# Fitting a nanobody to a plasmid stabilization protein

The target, a plasmid stabilization system protein from Flavobacteriales: MIIWNKRAENSLDKITNYIGKHFSQKEEDVFVIQVLETLTAIAEFPKAYPETKLLKGARKAVIHPHSTLFYRIDSKKKIRLLLFWDNRNNPRKLK

The starting binder, a nanobody (VHH): DVQLVESGGGLVQPGGSLRLSCAASESNPGNIISAWYRQGPGEQRELVAVIINPNLIVYADSVKGRFTISRDNAKNMVYLLMSNLRPEDTAVYYCNRNPDAPWGQGTQVTVSS

Predicted complex (target, then binder):
Amino acid sequence: MIIWNKRAENSLDKITNYIGKHFSQKEEDVFVIQVLETLTAIAEFPKAYPETKLLKGARKAVIHPHSTLFYRIDSKKKIRLLLFWDNRNNPRKLK
Amino acid sequence: DVQLVESGGGLVQPGGSLRLSCAASESNPGNIISAWYRQGPGEQRELVAVIINPNLIVYADSVKGRFTISRDNAKNMVYLLMSNLRPEDTAVYYCNRNPDAPWGQGTQVTVSS
């Protein structure tokens, strides 16, 4: 089961709003599809993406060269989405 | 576990309309993404529409302008309004809510003269 932290919800909204404001509708549509595909892959294979030291206990899935999803496996069947990160942002904002 | 039940399919003539419904046995807190897929005979399941929040919707090119995805979180429902149906829309339609939910049995849509 995929569980969305509030930070994950908010960060996705920020990225999609940024893409919608600064890029074409087609690029926003592609990003949405990439998010869906990444979540589907994580649901089927929770350990498919590598662990990261950037967030304790987290794994990272690159969705787009400029966008990364951080998530954690909380238990056998619980996957927690931590945040969607725009790789152009300051990495010190990761906690 | 979440159970998904698709309904609203049937036999319809070309140019007709149908509204599909997707019910889930429980809501998932933070359920942000919902989608409809379809699978025609001998084909792979393909994405038809996805909704992330009320204002972020993507349709497959083949259905754009004819289909509308929507959801009612208070009723825990997702809908697909299909208009101007064509024979190539014939398929079993599946919903998916929070991508880790198991697939339901789907609802058959058949468009034939």
């Amino acid at each position: 089961m995929i569980i969305w932290n509030k930070r994950a919800e908010n960060s996705l909204d920020k990225i999609t709003n940024y893409i919608g404001k600064h890029f074409s509708q087609k690029e926003e549509d592609v990003f949405v599809i990439q998010v869906l595909e990444t979540l589907t892959a994580i649901a089927e294979f929770p350990k498919a993406y590598p662990e990261t030291k950037l967030l304790k206990g987290a794994r990272k899935a690159v969705i787009h060269p400029h966008s990364t999803l951080f998530y954690r496996i909380d238990s056998k069947k619980k996957i927690r989405l931590l945040l969607f990160w725009d790789n152009r942002n300051n990495p010190r904002k990761l906690k | 576990d979440v159970q998904l039940v698709e309904s609203g399919g049937g036999l319809v003539q070309p140019g007709g309309s149908l509204r599909l419904s997707c019910a889930a046995s429980e809501s998932n807190p933070g359920n942000i993404i919902s989608a409809w897929y379809r699978q025609g005979p001998g084909e792979q399941r393909e994405l038809v529409a996805v909704i992330i929040n009320p204002n972020l919707i993507v349709y497959a090119d083949s259905v754009k302008g004819r289909f509308t995805i929507s959801r009612d979180n208070a009723k825990n429902m997702v809908y697909l309004l299909m208009s101007n149906l064509r024979p190539e829309d014939t398929a079993v339609y599946y919903c998916n809510r929070n991508p880790d939910a198991p697939w339901g049995q789907g609802t058959q849509v058949t468009v034939s003269s």

The target site has a strand carrying Met1, Ile2 and Trp4, and a helical surface where hydrophobic Val32, Ile33, Leu36 and Leu39 follow acidic Glu28 and Asp29. The nanobody meets it with three loops, CDR1 to CDR3, and part of its framework. Residues are numbered sequentially along each chain, without an antibody numbering scheme.

All structures and outcomes here are computed, and none has been checked by experiment. Each trial mutates the parent, meaning the best design so far, and is judged against it.

## The helical face and its acidic end

Determine whether predicted binding rises after A35L.

No, it stays about flat, and the parent is kept. In CDR1, Ala35 only grazes target Leu36, whereas the longer leucine rests against it. Binder Ile33 also gains contact with target Trp4, and binder Lys64 pairs with target Asp29, but binder Asp100 loses its hydrogen bond to the backbone of target Met1. These changes may offset one another.

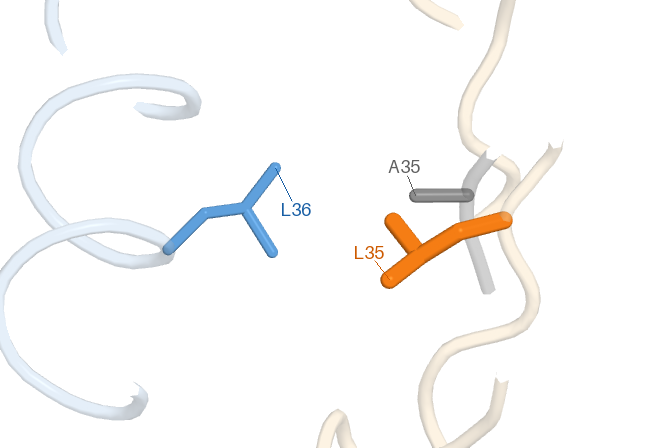
A35L beside target Leu36, with the old side chain in gray, the new one in orange and the target residue in blue. In every panel, a dashed line is a polar contact in that particular model; some don't hold up in repeat predictions, and the text doesn't count them.

Would I33Y+V58K be a gain or a loss for predicted binding?

A large loss, so neither mutation is kept. Tyr33 in CDR1 contacts target Leu36, as isoleucine did. In CDR2, Val58 lay against target Asp29, Val32 and Ile33; lysine retains only Val32 of these and forms a salt bridge with Glu28. Meanwhile binder Ile52 leaves target Val32, and binder Asp61 comes near the like-charged target Asp29. The new charge pairing may not repay the disturbed packing, though the two mutations cannot be judged separately.

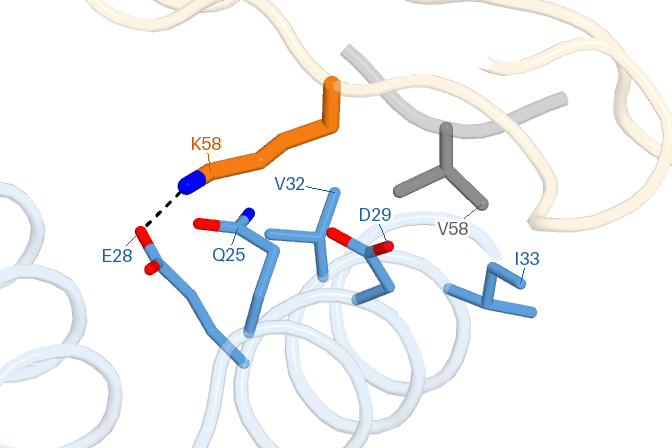
V58K with target Gln25, Glu28, Asp29, Val32 and Ile33.

Is V58K+D100W predicted to be harmful or helpful?

Very harmful, apparently, and the parent stands. Besides replacing Val58, this trial removes CDR3 Asp100, which lies against target Met1 and Ile2 and hydrogen-bonds to their backbone. The variant cannot be placed reliably on the target, so its contacts are unknown. Disturbing the helix and strand contacts together is a plausible cause.

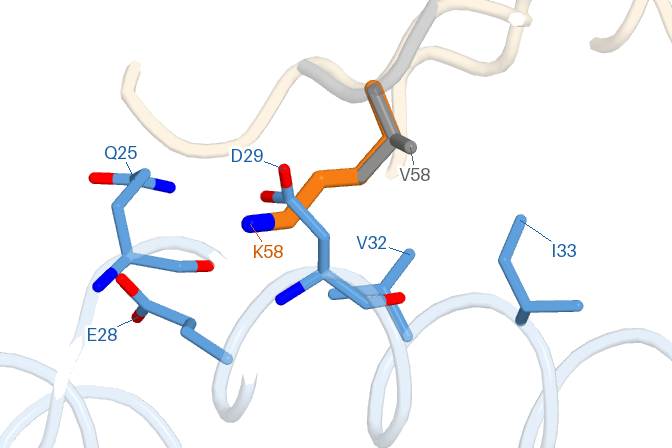
V58K, with the variant laid onto the parent's pose, near target Glu28, Asp29, Val32 and Ile33.

Weaker or stronger in the prediction: the binder with V50N+V58R?

Much weaker, and the pair is dropped. In the parent, CDR2 Val50 touches target Leu36, while Val58 covers the neighboring stretch of helix. Again, no dependable arrangement of the complex emerges. Asparagine and arginine are costly to take out of water, so they probably suit this largely nonpolar patch less well than the valines do.

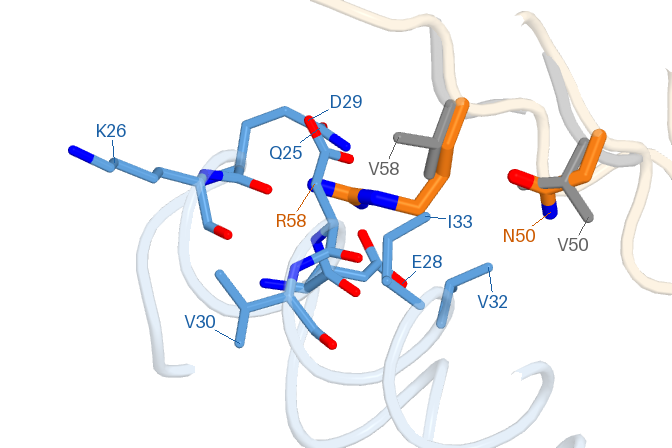
V50N+V58R, laid onto the parent's pose, with target residues including Glu28, Asp29, Val32 and Ile33.

## Around target Leu36

What is the expected affinity change for the G30F+A35G variant?

A decrease, so the parent is unchanged. In CDR1, Gly30 lightly brushes target Trp4 and Glu9, and Ala35 does the same to target Leu36. Neither replacement keeps a consistent contact, leaving the new ring without a target partner. Some contacts appear elsewhere, but framework Leu47 loses target Leu36. Thinner packing around that leucine may contribute, as may altered loop flexibility.

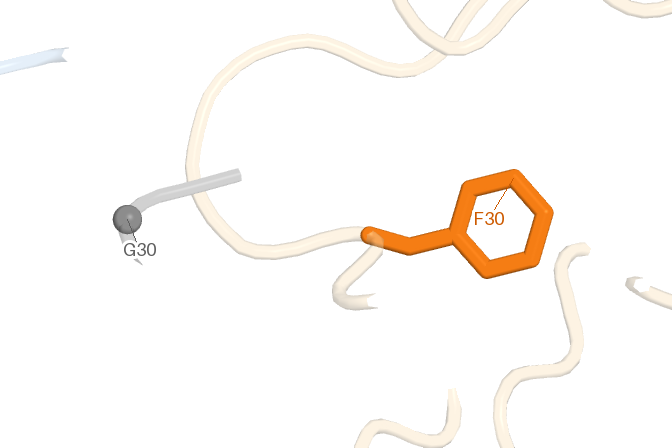
G30F, with the parent laid onto the new pose and no target residue near enough to draw.

Is N28F+V50F deleterious to modelled binding?

Yes, it is deleterious and is discarded. CDR1 Phe28 settles against target Met1, which asparagine hardly reached. CDR2 Phe50 keeps the valine's contact with target Leu36 and adds Val32 and Ile33. However, binder Leu56 loses target Glu28, and binder Asp100 no longer nestles against target Ile2. The contacts do not clearly explain the decline, though the rings may nudge their neighbors out of place.

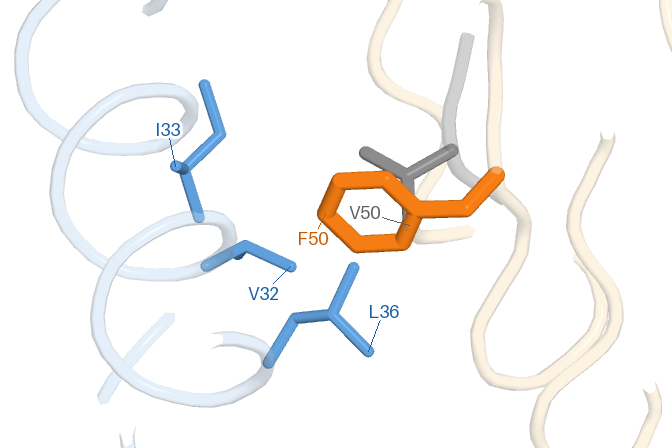
V50F with target Val32, Ile33 and Leu36.

Determine whether computed binding rises after N55D+P99G.

Yes, it rises, and this variant becomes the parent. CDR2 position 55 has no lasting target contact before or after. CDR3 Pro99 pressed on target Leu36, Leu39 and Thr40, while glycine only skims these and Ala43. Binder Tyr37 now reaches target Leu36. Removing the rigid proline ring may let the loop settle better, although an effect of the new charge at position 55 cannot be excluded.

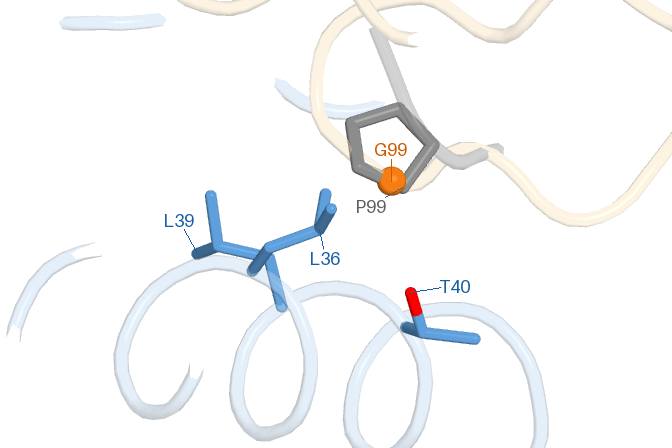
P99G with target Leu36, Leu39 and Thr40.

Would I33L be a gain or a loss for predicted binding?

Neither one, so isoleucine stays. In the current parent, binder Ile33 leans on target Trp4; leucine contacts target Leu36 instead. The two side chains have the same size but branch differently, and exchanging one hydrophobic partner for another seems an even trade.

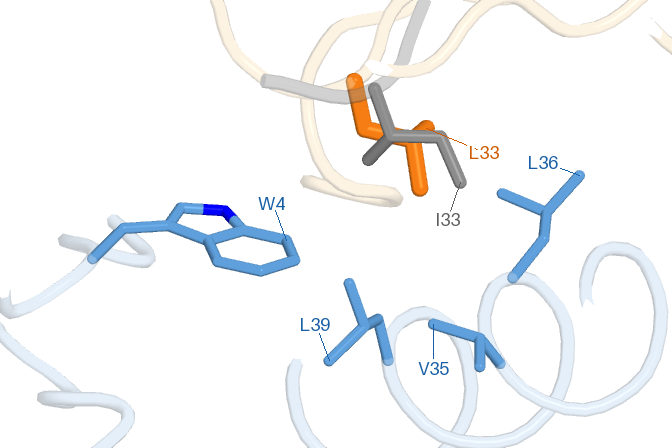
I33L with target Trp4, Val35, Leu36 and Leu39.

Is I33V predicted to be harmful or helpful?

Neither, apparently, and it is not adopted. The smaller valine keeps target Trp4 and adds Leu39, while binder Tyr37 loses target Leu36. This CDR1 position seems to distinguish little among isoleucine, leucine and valine.

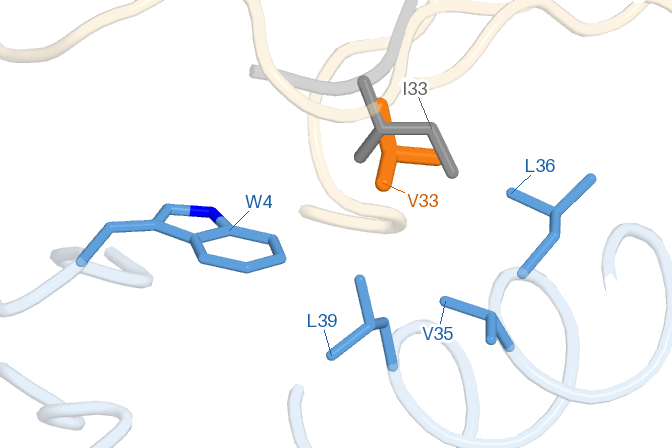
I33V with target Trp4, Val35, Leu36 and Leu39.

Weaker or stronger, as modelled: the binder with I32M+V58R?

Weaker, and the parent is retained. CDR1 Met32 preserves the isoleucine's contacts with target Trp4 and Glu9 and adds Leu12. Arg58 touches the same target residues as valine, Asp29, Val32 and Ile33, but forms no salt bridge. Binder Ile52 gains target Val35, while binder Tyr37 loses target Leu36. An unpaired charge against nonpolar residues could be the cost, but methionine may share responsibility.

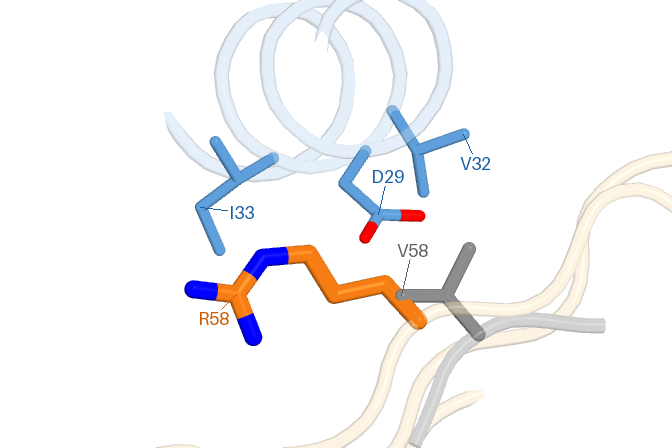
V58R with target Asp29, Val32 and Ile33.

## The target strand and nearby Leu39

What is the expected affinity change for the G99T variant?

A decrease, so Gly99 stays. Threonine replaces the glycine's light contacts with firmer packing on target Leu39, but binder Tyr37 loses its packing on target Leu36, as does binder Asp100 on target Ile2. Since this mutation comes alone, it supports the inference that the smallness or flexibility of glycine helps neighboring residues fit.

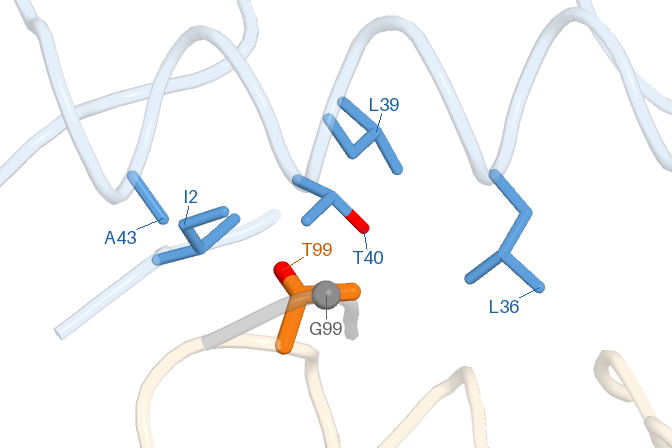
G99T with target Ile2, Leu36, Leu39, Thr40 and Ala43.

Is N98D deleterious to predicted binding?

No; it is advantageous and joins the parent. Before the mutation, CDR3 Asn98 rests on target Ile2 and hydrogen-bonds to Trp4. Aspartate keeps both interactions and also packs against Trp4. Its shape is nearly the same, but a carboxylate is a stronger hydrogen-bond acceptor than an amide, which may suit the NH of the tryptophan ring.

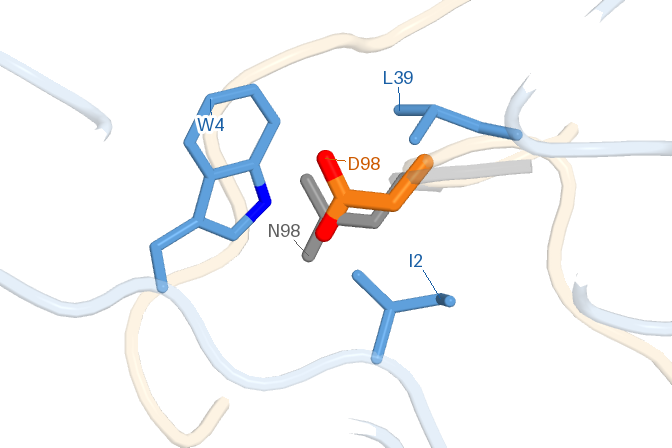
N98D with target Ile2, Trp4 and Leu39.

Determine whether modelled binding rises after I32V.

No, it stays roughly level, and the parent keeps Ile32. Valine contacts target Trp4 and Glu9 just as isoleucine does, suggesting that the extra carbon contributes little at this CDR1 position.

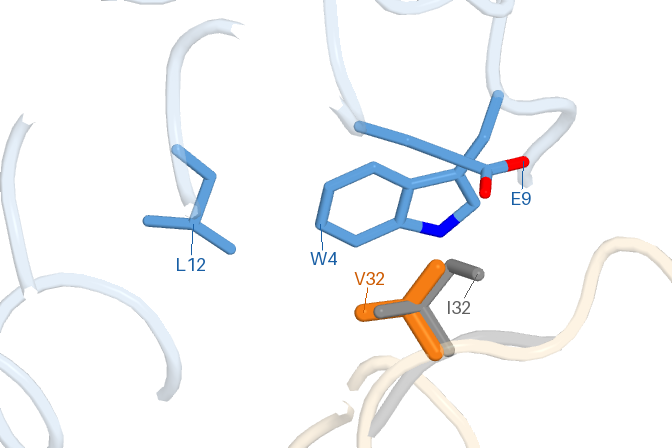
I32V with target Trp4, Glu9 and Leu12.

Would I32L+D98F be a gain or a loss for computed binding?

A large loss, and both are discarded. Binder Leu32 still touches target Trp4 and Glu9. Phe98, however, meets target Leu39 and gives up the aspartate's contacts with Ile2 and Trp4, including the hydrogen bond. Binder Asp100 also loses its bond to the backbone of target Ile2, and binder Val50 and Ile52 leave target Val32. Broken polar links to the strand are the likeliest cause, although D98F is not tested alone.

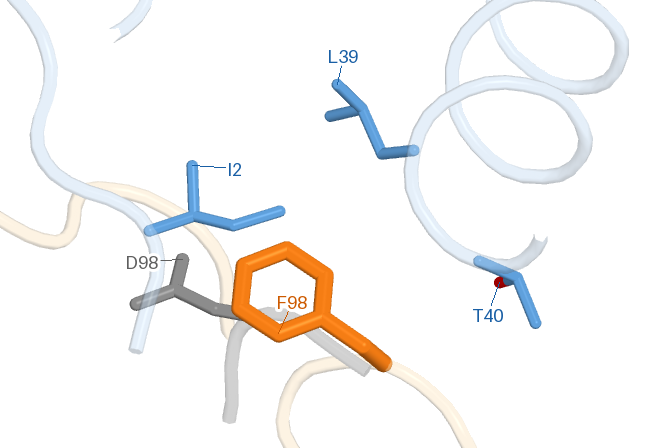
D98F, with the parent laid onto the new pose, near target Ile2, Leu39 and Thr40.

## Between target Trp4 and the helices

Is I33F+A101Q predicted to be harmful or helpful?

Helpful, apparently, and both mutations enter the parent. Where binder Ile33 rested only on target Trp4, phenylalanine reaches Trp4, Leu12, Val32, Val35, Leu36 and Leu39. CDR3 Gln101 merely brushes target Ala43, as alanine did, along with Glu44. Binder Val50 loses target Val32. The ring appears to fill a hydrophobic pocket that smaller side chains cannot span, though this trial does not separate its effect from the glutamine's.

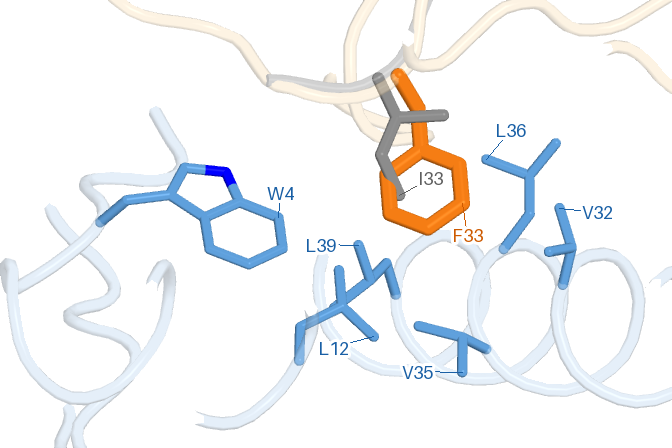
I33F with target Trp4, Leu12, Val32, Val35, Leu36 and Leu39.

Weaker or stronger in the prediction: the binder with F33W+V58R?

Much weaker, so the parent stands. The binder shifts on the target, and Trp33 retains only target Leu36 from the pocket. Arg58 trades the valine's packing for glancing contacts with target Asn17, Glu28 and Val32. Binder Ile32, Ile52 and Leu56 lose target Glu9, Val32 and Thr16, respectively. Tryptophan may be too bulky, but arginine at position 58 also accompanies earlier declines.

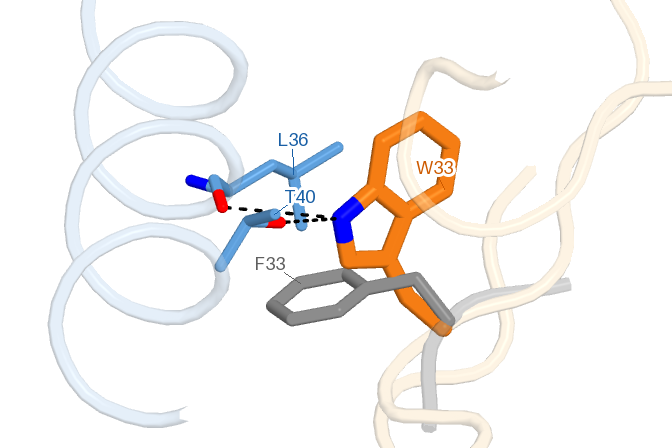
F33W, with the parent laid onto the new pose, near target Leu36 and Thr40.

What is the expected affinity change for I32V, now that its binder neighbor is Phe33?

None to speak of, and isoleucine is kept. Both side chains again lie against target Trp4 and Glu9, so the adjacent ring does not seem to alter what this position needs.

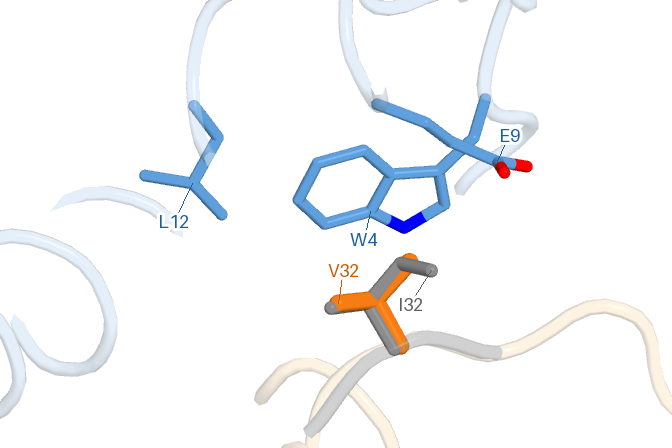
I32V with target Trp4, Glu9 and Leu12.

## The interface as a whole

The best design overall carries I33F+N55D+N98D+P99G+A101Q. It is predicted to bind far better than the starting nanobody, with a confidently modelled interface.

Its sequence: DVQLVESGGGLVQPGGSLRLSCAASESNPGNIFSAWYRQGPGEQRELVAVIINPDLIVYADSVKGRFTISRDNAKNMVYLLMSNLRPEDTAVYYCNRDGDQPWGQGTQVTVSS

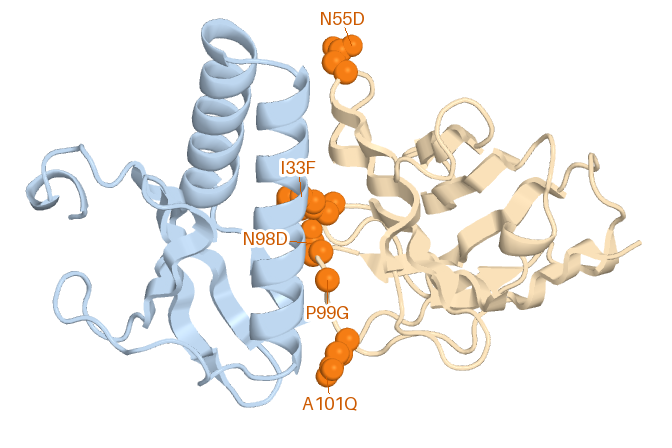
The final complex, with the target in pale blue, the binder in pale orange and the side chains that differ from the start as orange spheres.

The predictions favor a hydrophobic center, with phenylalanine at binder position 33 spanning the pocket between target Trp4 and the helices. Beside it, binder position 32 accepts isoleucine or valine. Along the helical face, the favored design keeps aliphatic side chains: binder Leu47 and Val50 on target Leu36, and binder Ile52, Leu56 and Val58 around target Val32.

At the strand, the predictions favor small hydrogen-bonding side chains, with binder Asp98 bonded to target Trp4, binder Asp100 bonded to the backbone of target Ile2, and glycine between them. Framework Asp1 adds a modelled salt bridge to target Lys77. Binder Asp55 and Gln101 make little or no target contact, and their individual value is unknown.

The predictions disfavor threonine at binder position 99. They also disfavor every variant with lysine or arginine at 58, despite the nearby target acids, and those with tyrosine or tryptophan at 33, asparagine or phenylalanine at 50, or an aromatic ring in place of Asp98 or Asp100. Except for the threonine, these warnings come from paired mutations and are less certain for any single residue.